Student: The target is the bacterial chemotaxis protein CheW, with this sequence: MEEIRAREGKYLTFSMNGEEYGIGILKVKEIIGMMPITPVPKTPEFVKGVINLRGRVIPVIDLRLRFRMPTTDYTERTCIIVVEVGTSTGKIQMGIIVDSVSEVANIKSGEIEDPPSFGTSVDTDYILGMAKVDGGVKILLDIDRVLTEGERELLQQAV

The starting minibinder is: SSSFEDELEELYDQFDKEFEEIRKRFPDKNPKDYKELFKELSELFKEFRKNVEELEEEEEEEE

Modelled complex:
């Protein structure tokens, strides 16, 4: 019951690899268009590098690479969602490359189902649930859990 | 419910109105406007987050 109540609310929805995803809008700091990304050596391939956002150095990641999904070329709809995620020592900002931003959806607890389990080959700790809205399914992400604690610490070191 | 819940719902309603106004000004078929669209969405999200945080602080101070 507490988990269901924690999951309902407003979500920014976006497309990544042909699927719809959502993150809570209170985690979103801003949305920006693609800009030059400076690669950082000795980082995992899903860490595309860093950007200079008005004097702040923000790491940028591609979740498709993190989850070993196919990638597609960037378009004029491609953007970076800057989010704030928790760590054991505070909060960090990171950019997430998405194919397009869709809308903001009000998602109620009755529309959310737990993610399906497919044994040990599927890691769903980062999925809050599956929202069935508007005749489709949106994958609700817990942005604090899409990276491991060690991966979040790596991002803090890269900036 | 409480006045906090009523005020929070008002913030959500105002957010929805402003989001729809932005969508009306930036139809999907005009890609040269994406930079301005992203800027306006960012301002909306920033203001919404600030207002929710202020409302939560007020609730804590009253209790």
């Amino acid at each position: 019951m507490e988990e269901i109540r924690a999951r309902e609310g407003k979500y920014l929805t976006f497309s990544m690899n042909g699927e719809e995803y959502g993150i809570g809008i209170l985690k979103v700091k801003e949305i920006i268009g693609m800009m030059p990304i400076t690669p950082v050596p000795k980082t995992p391939e899903f860490v595309k590098g860093v950007i200079n956002l008005r004097g702040r150095v923000i790491p940028v990641i591609d979740l498709r690479l993190r989850f070993r999904m196919p990638t597609t070329d960037y378009t004029e709809r491609t953007c970076i969602i800057v989010v704030e995620v928790g760590t054991s020592t505070g909060k960090i900002q990171m950019g997430i490359i998405v194919d397009s931003v869709s809308e903001v959806a009000n998602i109620k607890s009755g529309e959310i189902e737990d993610p399906p389990s497919f044994g040990t080959s599927v890691d769903t700790d980062y999925i809050l649930g599956m929202a069935k809205v508007d005749g489709g399914v949106k994958i609700l992400l817990d942005i604090d859990r899409v990276l491991t604690e060690g991966e979040r610490e790596l991002l803090q070191q890269a900036v | 419910s409480s006045s906090f819940e009523d005020e929070l719902e008002e913030l959500y309603d105002q957010f929805d109105k402003e989001f729809e106004e932005i969508r009306k000004r930036f139809p999907d078929k005009n890609p040269k406007d994406y930079k301005e669209l992203f800027k306006e969405l960012s301002e909306l999200f920033k203001e919404f987050r600030k207002n929710v945080e202020e409302l939560e602080e007020e609730e804590e101070e009253e209790e």

None of these binders has been made or tested, so structures and outcomes alike are predictions.

What does Y34P+L41W do to the binder?

Tutor: Loop residue Y34 touches target E76 and hydrogen-bonds to R77, while L41, in helix 2, rests against target I31. The candidate ranks higher and becomes the current lead. P34 has no lasting target contact, but W41 reaches target L12, I31 and V101. The broad ring probably covers this hydrophobic patch better, though neither swap is seen alone.

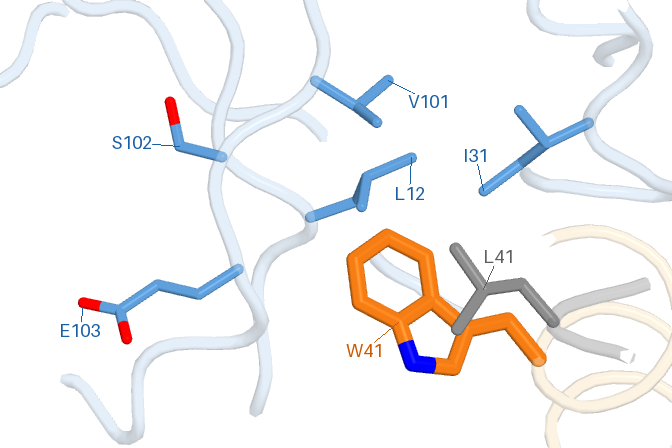
L41W beside target L12, I31 and V101, with the old side chain gray, the new one orange and target residues blue. Throughout, dashed lines are the polar contacts of just the one model drawn; the text counts only contacts that most of the models share.

Student: What about F15W+F19L in helix 1?

Tutor: F15 lies against target K10, I25 and V104, and F19 against V104. Computed binding goes down, so both swaps are dropped. The new residues keep the same partners, leaving the decline without a clear explanation.

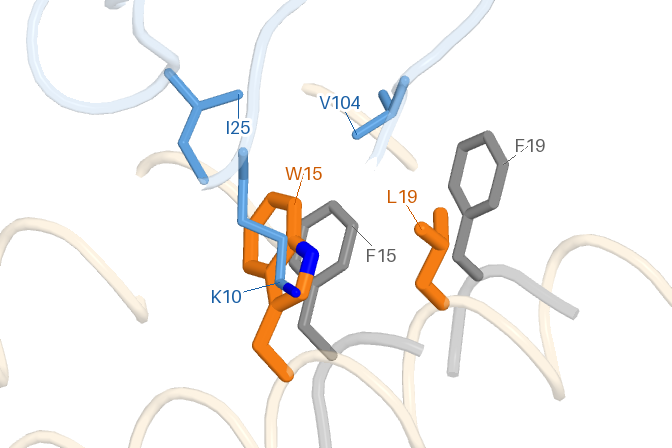
F15W+F19L with target K10, I25 and V104.

Student: And F19M+K29Y?

Tutor: F19 touches target V104, and the binder's loop residue K29 only grazes target E103. The pair is predicted to be neutral, and the current lead stands. M19 still meets V104, while Y29 finds no regular partner. Position 19 apparently can do without an aromatic ring.

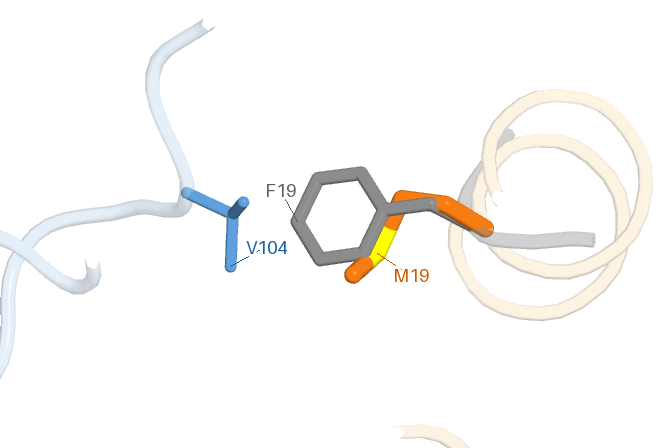
F19M next to target V104.

Student: What happens with S42L?

Tutor: S42, in helix 2, sits against target E30 and hydrogen-bonds to the backbone of I31. Predicted affinity is far lower, and the swap is discarded. No reliable bound arrangement emerges. Leucine has no hydroxyl to offer that backbone, and it is probably too bulky for so close an approach.

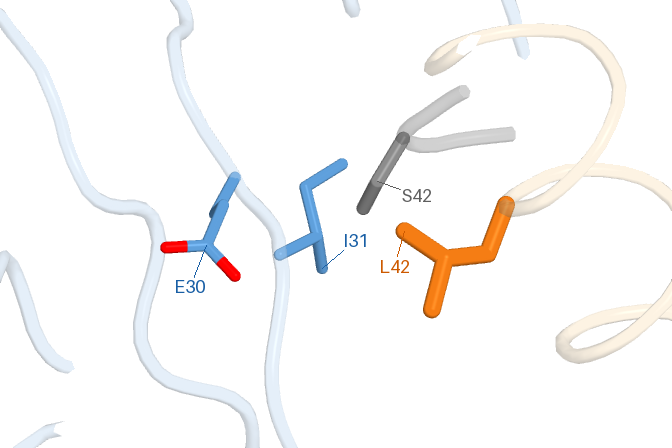
S42L with target E30 and I31.

Student: How does F15M+D16W fare?

Tutor: F15 covers target K10, I25 and V104, and its neighbor D16 forms a salt bridge with K10. This candidate is expected to be a much weaker binder and is set aside. Its placement on the target is uncertain. Removing both the ring and the negative charge may undo helix 1's hold, but the two effects can't be separated.

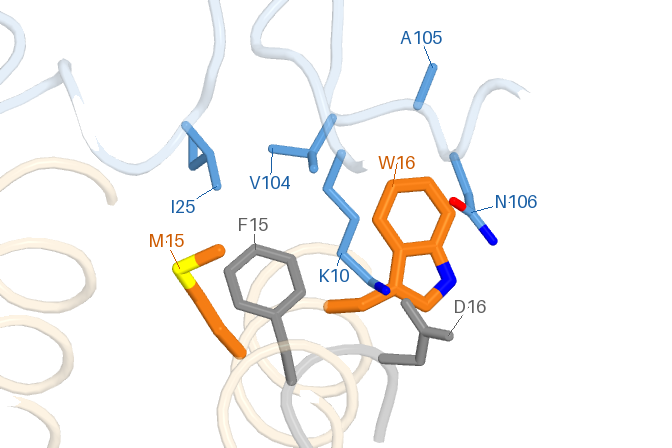
F15M+D16W near target K10, I25, V104 and N106.

Student: What does F48T change?

Tutor: F48, further along helix 2, contacts target K10, I25 and L26. Computed binding is about the same, so the current lead keeps F48. Threonine makes no persistent target contact, which suggests that the ring contributes little despite touching hydrophobic residues.

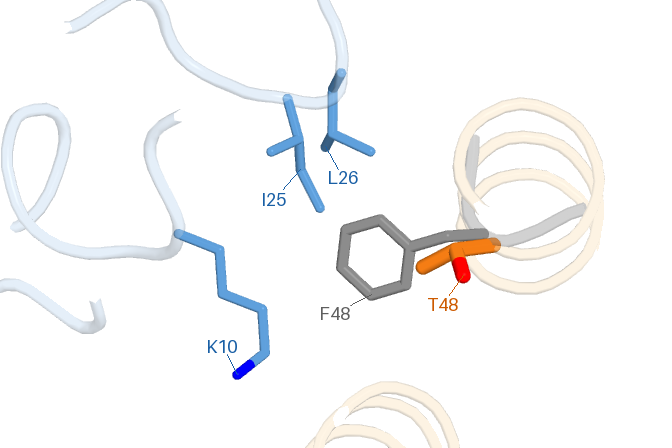
F48T with target K10, I25 and L26.

Student: And Y12F?

Tutor: Y12, in helix 1, leans on target K10. The candidate ranks about level and isn't adopted. F12 leans on the same lysine, so the tyrosine hydroxyl seems dispensable.

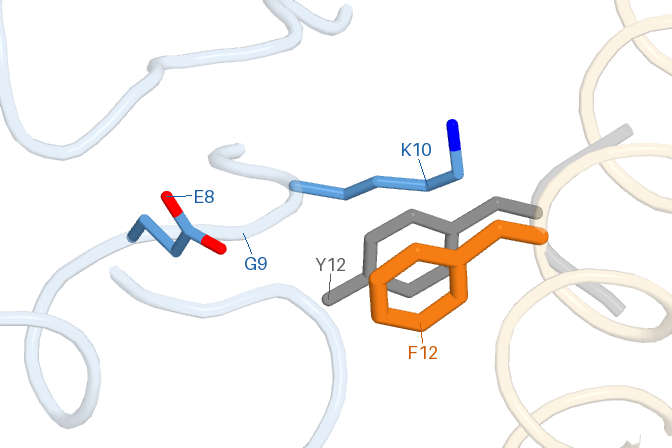
Y12F beside target E8, G9 and K10.

Student: What comes of Y12E+F19A?

Tutor: These replace the rings touching target K10 and V104, respectively. Predicted affinity is higher, making this the current lead. E12 stays against K10, where a negative charge plausibly suits the lysine, though no salt bridge appears. A19 loses touch with the target, but binder R23 now hydrogen-bonds to the V104 backbone, and W41 shifts from target I31 and V101 toward V104. Either swap could account for the gain.

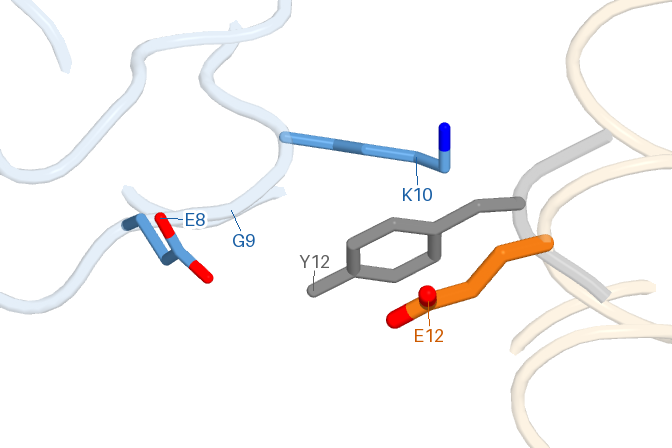
Y12E beside target E8, G9 and K10.

Student: How about K29N+F38T?

Tutor: Binder K29 brushes target S102 and E103, while F38, in helix 2, lies on target I31, I32, G33 and C79. The pair is predicted to be deleterious and isn't kept. N29 settles against S102, and T38 retains those partners except G33. Threonine may cover this largely nonpolar surface less well, although N29 could also be responsible.

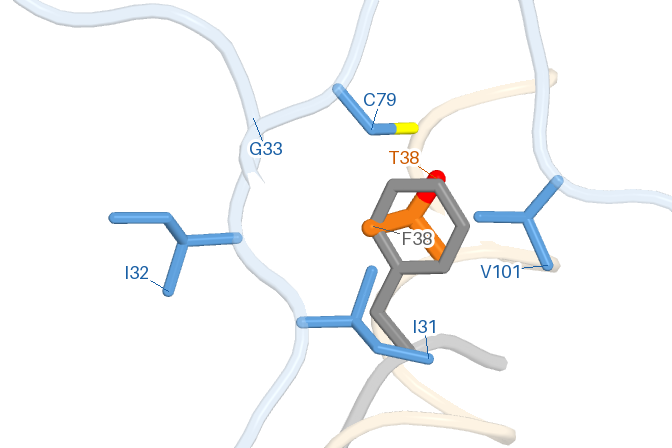
F38T with target I31, I32, G33 and C79.

Student: What does A19H do?

Tutor: A19 has no consistent contact with the target. Computed binding goes up, and the current lead now carries H19. Histidine reaches target V104, and binder F38 and W41 regain target V101 and L12, respectively, although R23 loses its backbone hydrogen bond. A partly polar ring may suit this spot, where the valine adjoins charged E103.

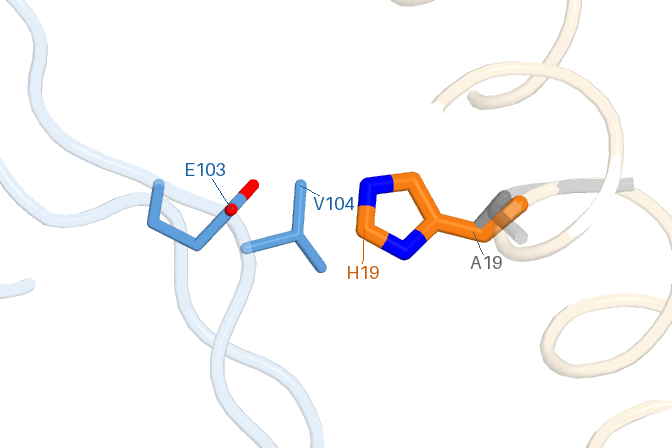
A19H near target E103 and V104.

Student: What about F45Y+R49H in helix 2?

Tutor: F45 nestles among target L12, I25, V28 and V104. R49 touches target L26, hydrogen-bonds to the V28 backbone and lies near the like charge of target K29. The candidate ranks far lower, leaving the current lead in place. H49 removes that charge pairing and bonds to the I25 and V28 backbones, but Y45 gives up L12 and V104 while gaining I31. A hydroxyl in this hydrophobic pocket is a plausible cost, though H49 may share the blame.

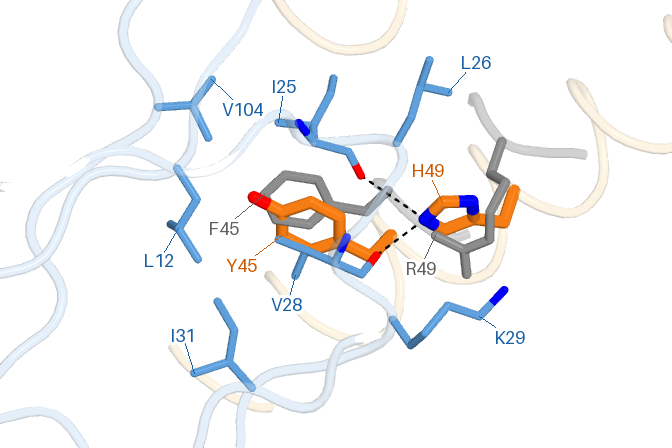
F45Y+R49H among target L12, I25, L26, V28, K29 and V104.

Student: And F38R+F45Y?

Tutor: F38 now rests on target I31, C79 and V101, with F45 in the pocket just described. A much weaker binder is expected, so neither swap stays. R38 loses V101 but hydrogen-bonds to the target's E76 backbone, while Y45 keeps its pocket partners and adds I31. Both put polar groups against nonpolar surface, and the cost of shedding their water may outweigh the added contacts.

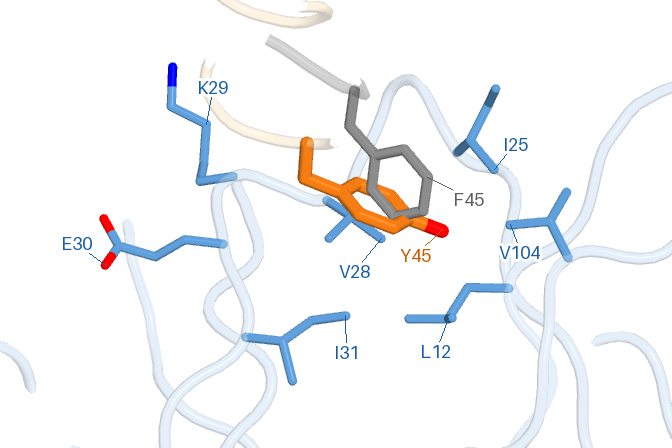
F45Y amid target L12, I25, V28, I31 and V104.

Student: How does F15H+D16E turn out?

Tutor: F15 spans target K10, I25 and V104, while D16 pairs with K10 and hydrogen-bonds to target N106. Computed binding drops sharply, and the pair is rejected. The binder shifts on the target, with H15 touching only I25. E16 keeps the salt bridge but lacks the N106 bond. A smaller, more polar ring and a longer acid may together unseat helix 1.

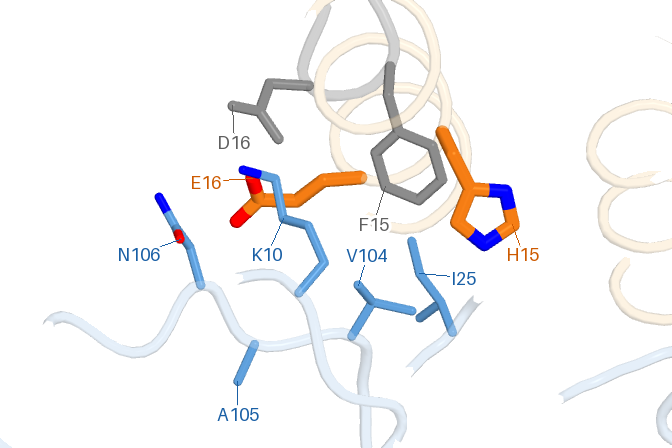
F15H+D16E with target K10, I25, V104 and N106.

Student: What follows from F48L+E63Q?

Tutor: F48 touches target K10, I25 and L26, whereas E63, at the binder's C-terminus, has no regular partner. Predicted affinity is essentially unchanged, and so is the current lead. L48 keeps I25 and L26, and Q63 remains unengaged. As with threonine, position 48 looks tolerant.

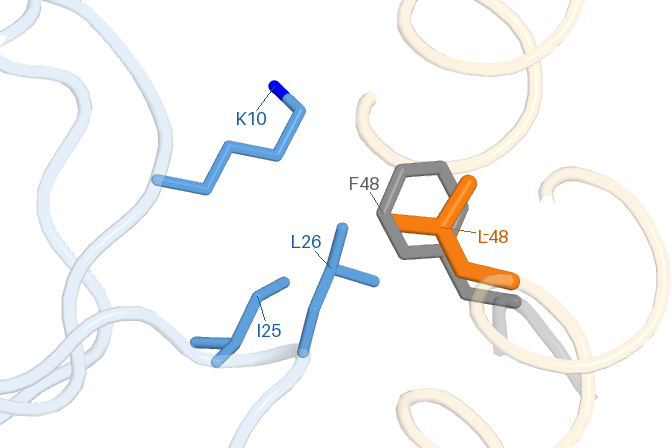
F48L with target K10, I25 and L26.

Student: And F15L+S42K?

Tutor: F15 lies across target K10, I25 and V104, and S42 meets target E30 and bonds to the I31 backbone. The pair is predicted to be strongly deleterious and isn't carried forward. L15 only skims I25 and V104. K42 hardly reaches I31, loses the hydrogen bond and forms no salt bridge with E30. This fits a need for serine at 42, though losing F15 may also matter.

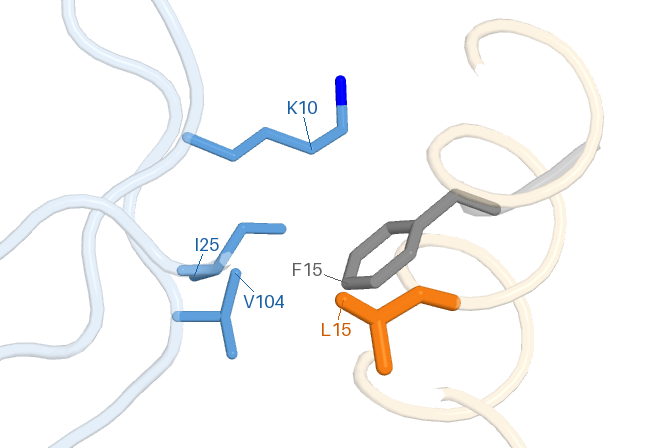
F15L near target K10, I25 and V104.

Student: What does D16E+F38R give?

Tutor: D16 engages target K10 and N106, and F38 covers target I31, C79 and V101. The candidate ranks far below the current lead. E16 keeps the N106 bond and touches K10, but without a salt bridge. R38 again gains the E76 backbone and loses V101. A weakened charge pair and an arginine on nonpolar surface could each contribute.

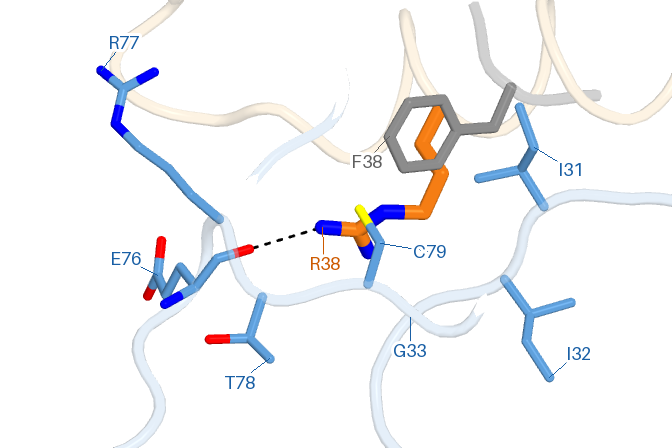
F38R with target I31, I32, G33, E76 and C79.

Student: Which design is best overall?

Tutor: The one carrying Y12E+F19H+Y34P+L41W. It ranks far higher than the start, and its interface is predicted with confidence. Its sequence is: SSSFEDELEELEDQFDKEHEEIRKRFPDKNPKDPKELFKEWSELFKEFRKNVEELEEEEEEEE

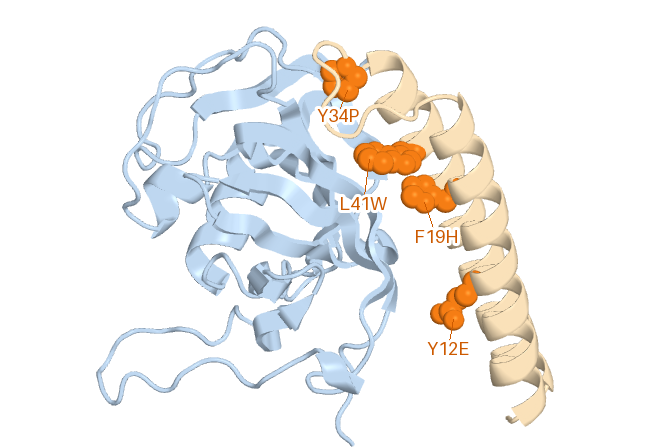
The whole final complex, with the target pale blue, the binder pale orange and side chains that differ from the start shown as orange spheres.

Student: So what does CheW want from a binder?

Tutor: The predictions favor hydrophobic rings on helix 2: F38 over target I31, C79 and V101, W41 reaching target L12, I31 and V104, and F45 among target L12, I25, V28 and V104. Amid those rings, they favor small S42, hydrogen-bonded to the target's I31 backbone. On helix 1, they favor F15 across target I25 and V104, D16 paired with target K10 and N106, and H19 against target V104, with E12 fitting beside K10. Position 48 accepts smaller side chains, and the tyrosines at 12 and 34 appear expendable.

The clearest thing to avoid is bulk at 42. Candidates that add polarity at 38 or 45, or replace F15 or D16, also rank lower, though that evidence comes only from paired swaps. Extra hydrogen bonds don't appear to make up for disturbing the hydrophobic center.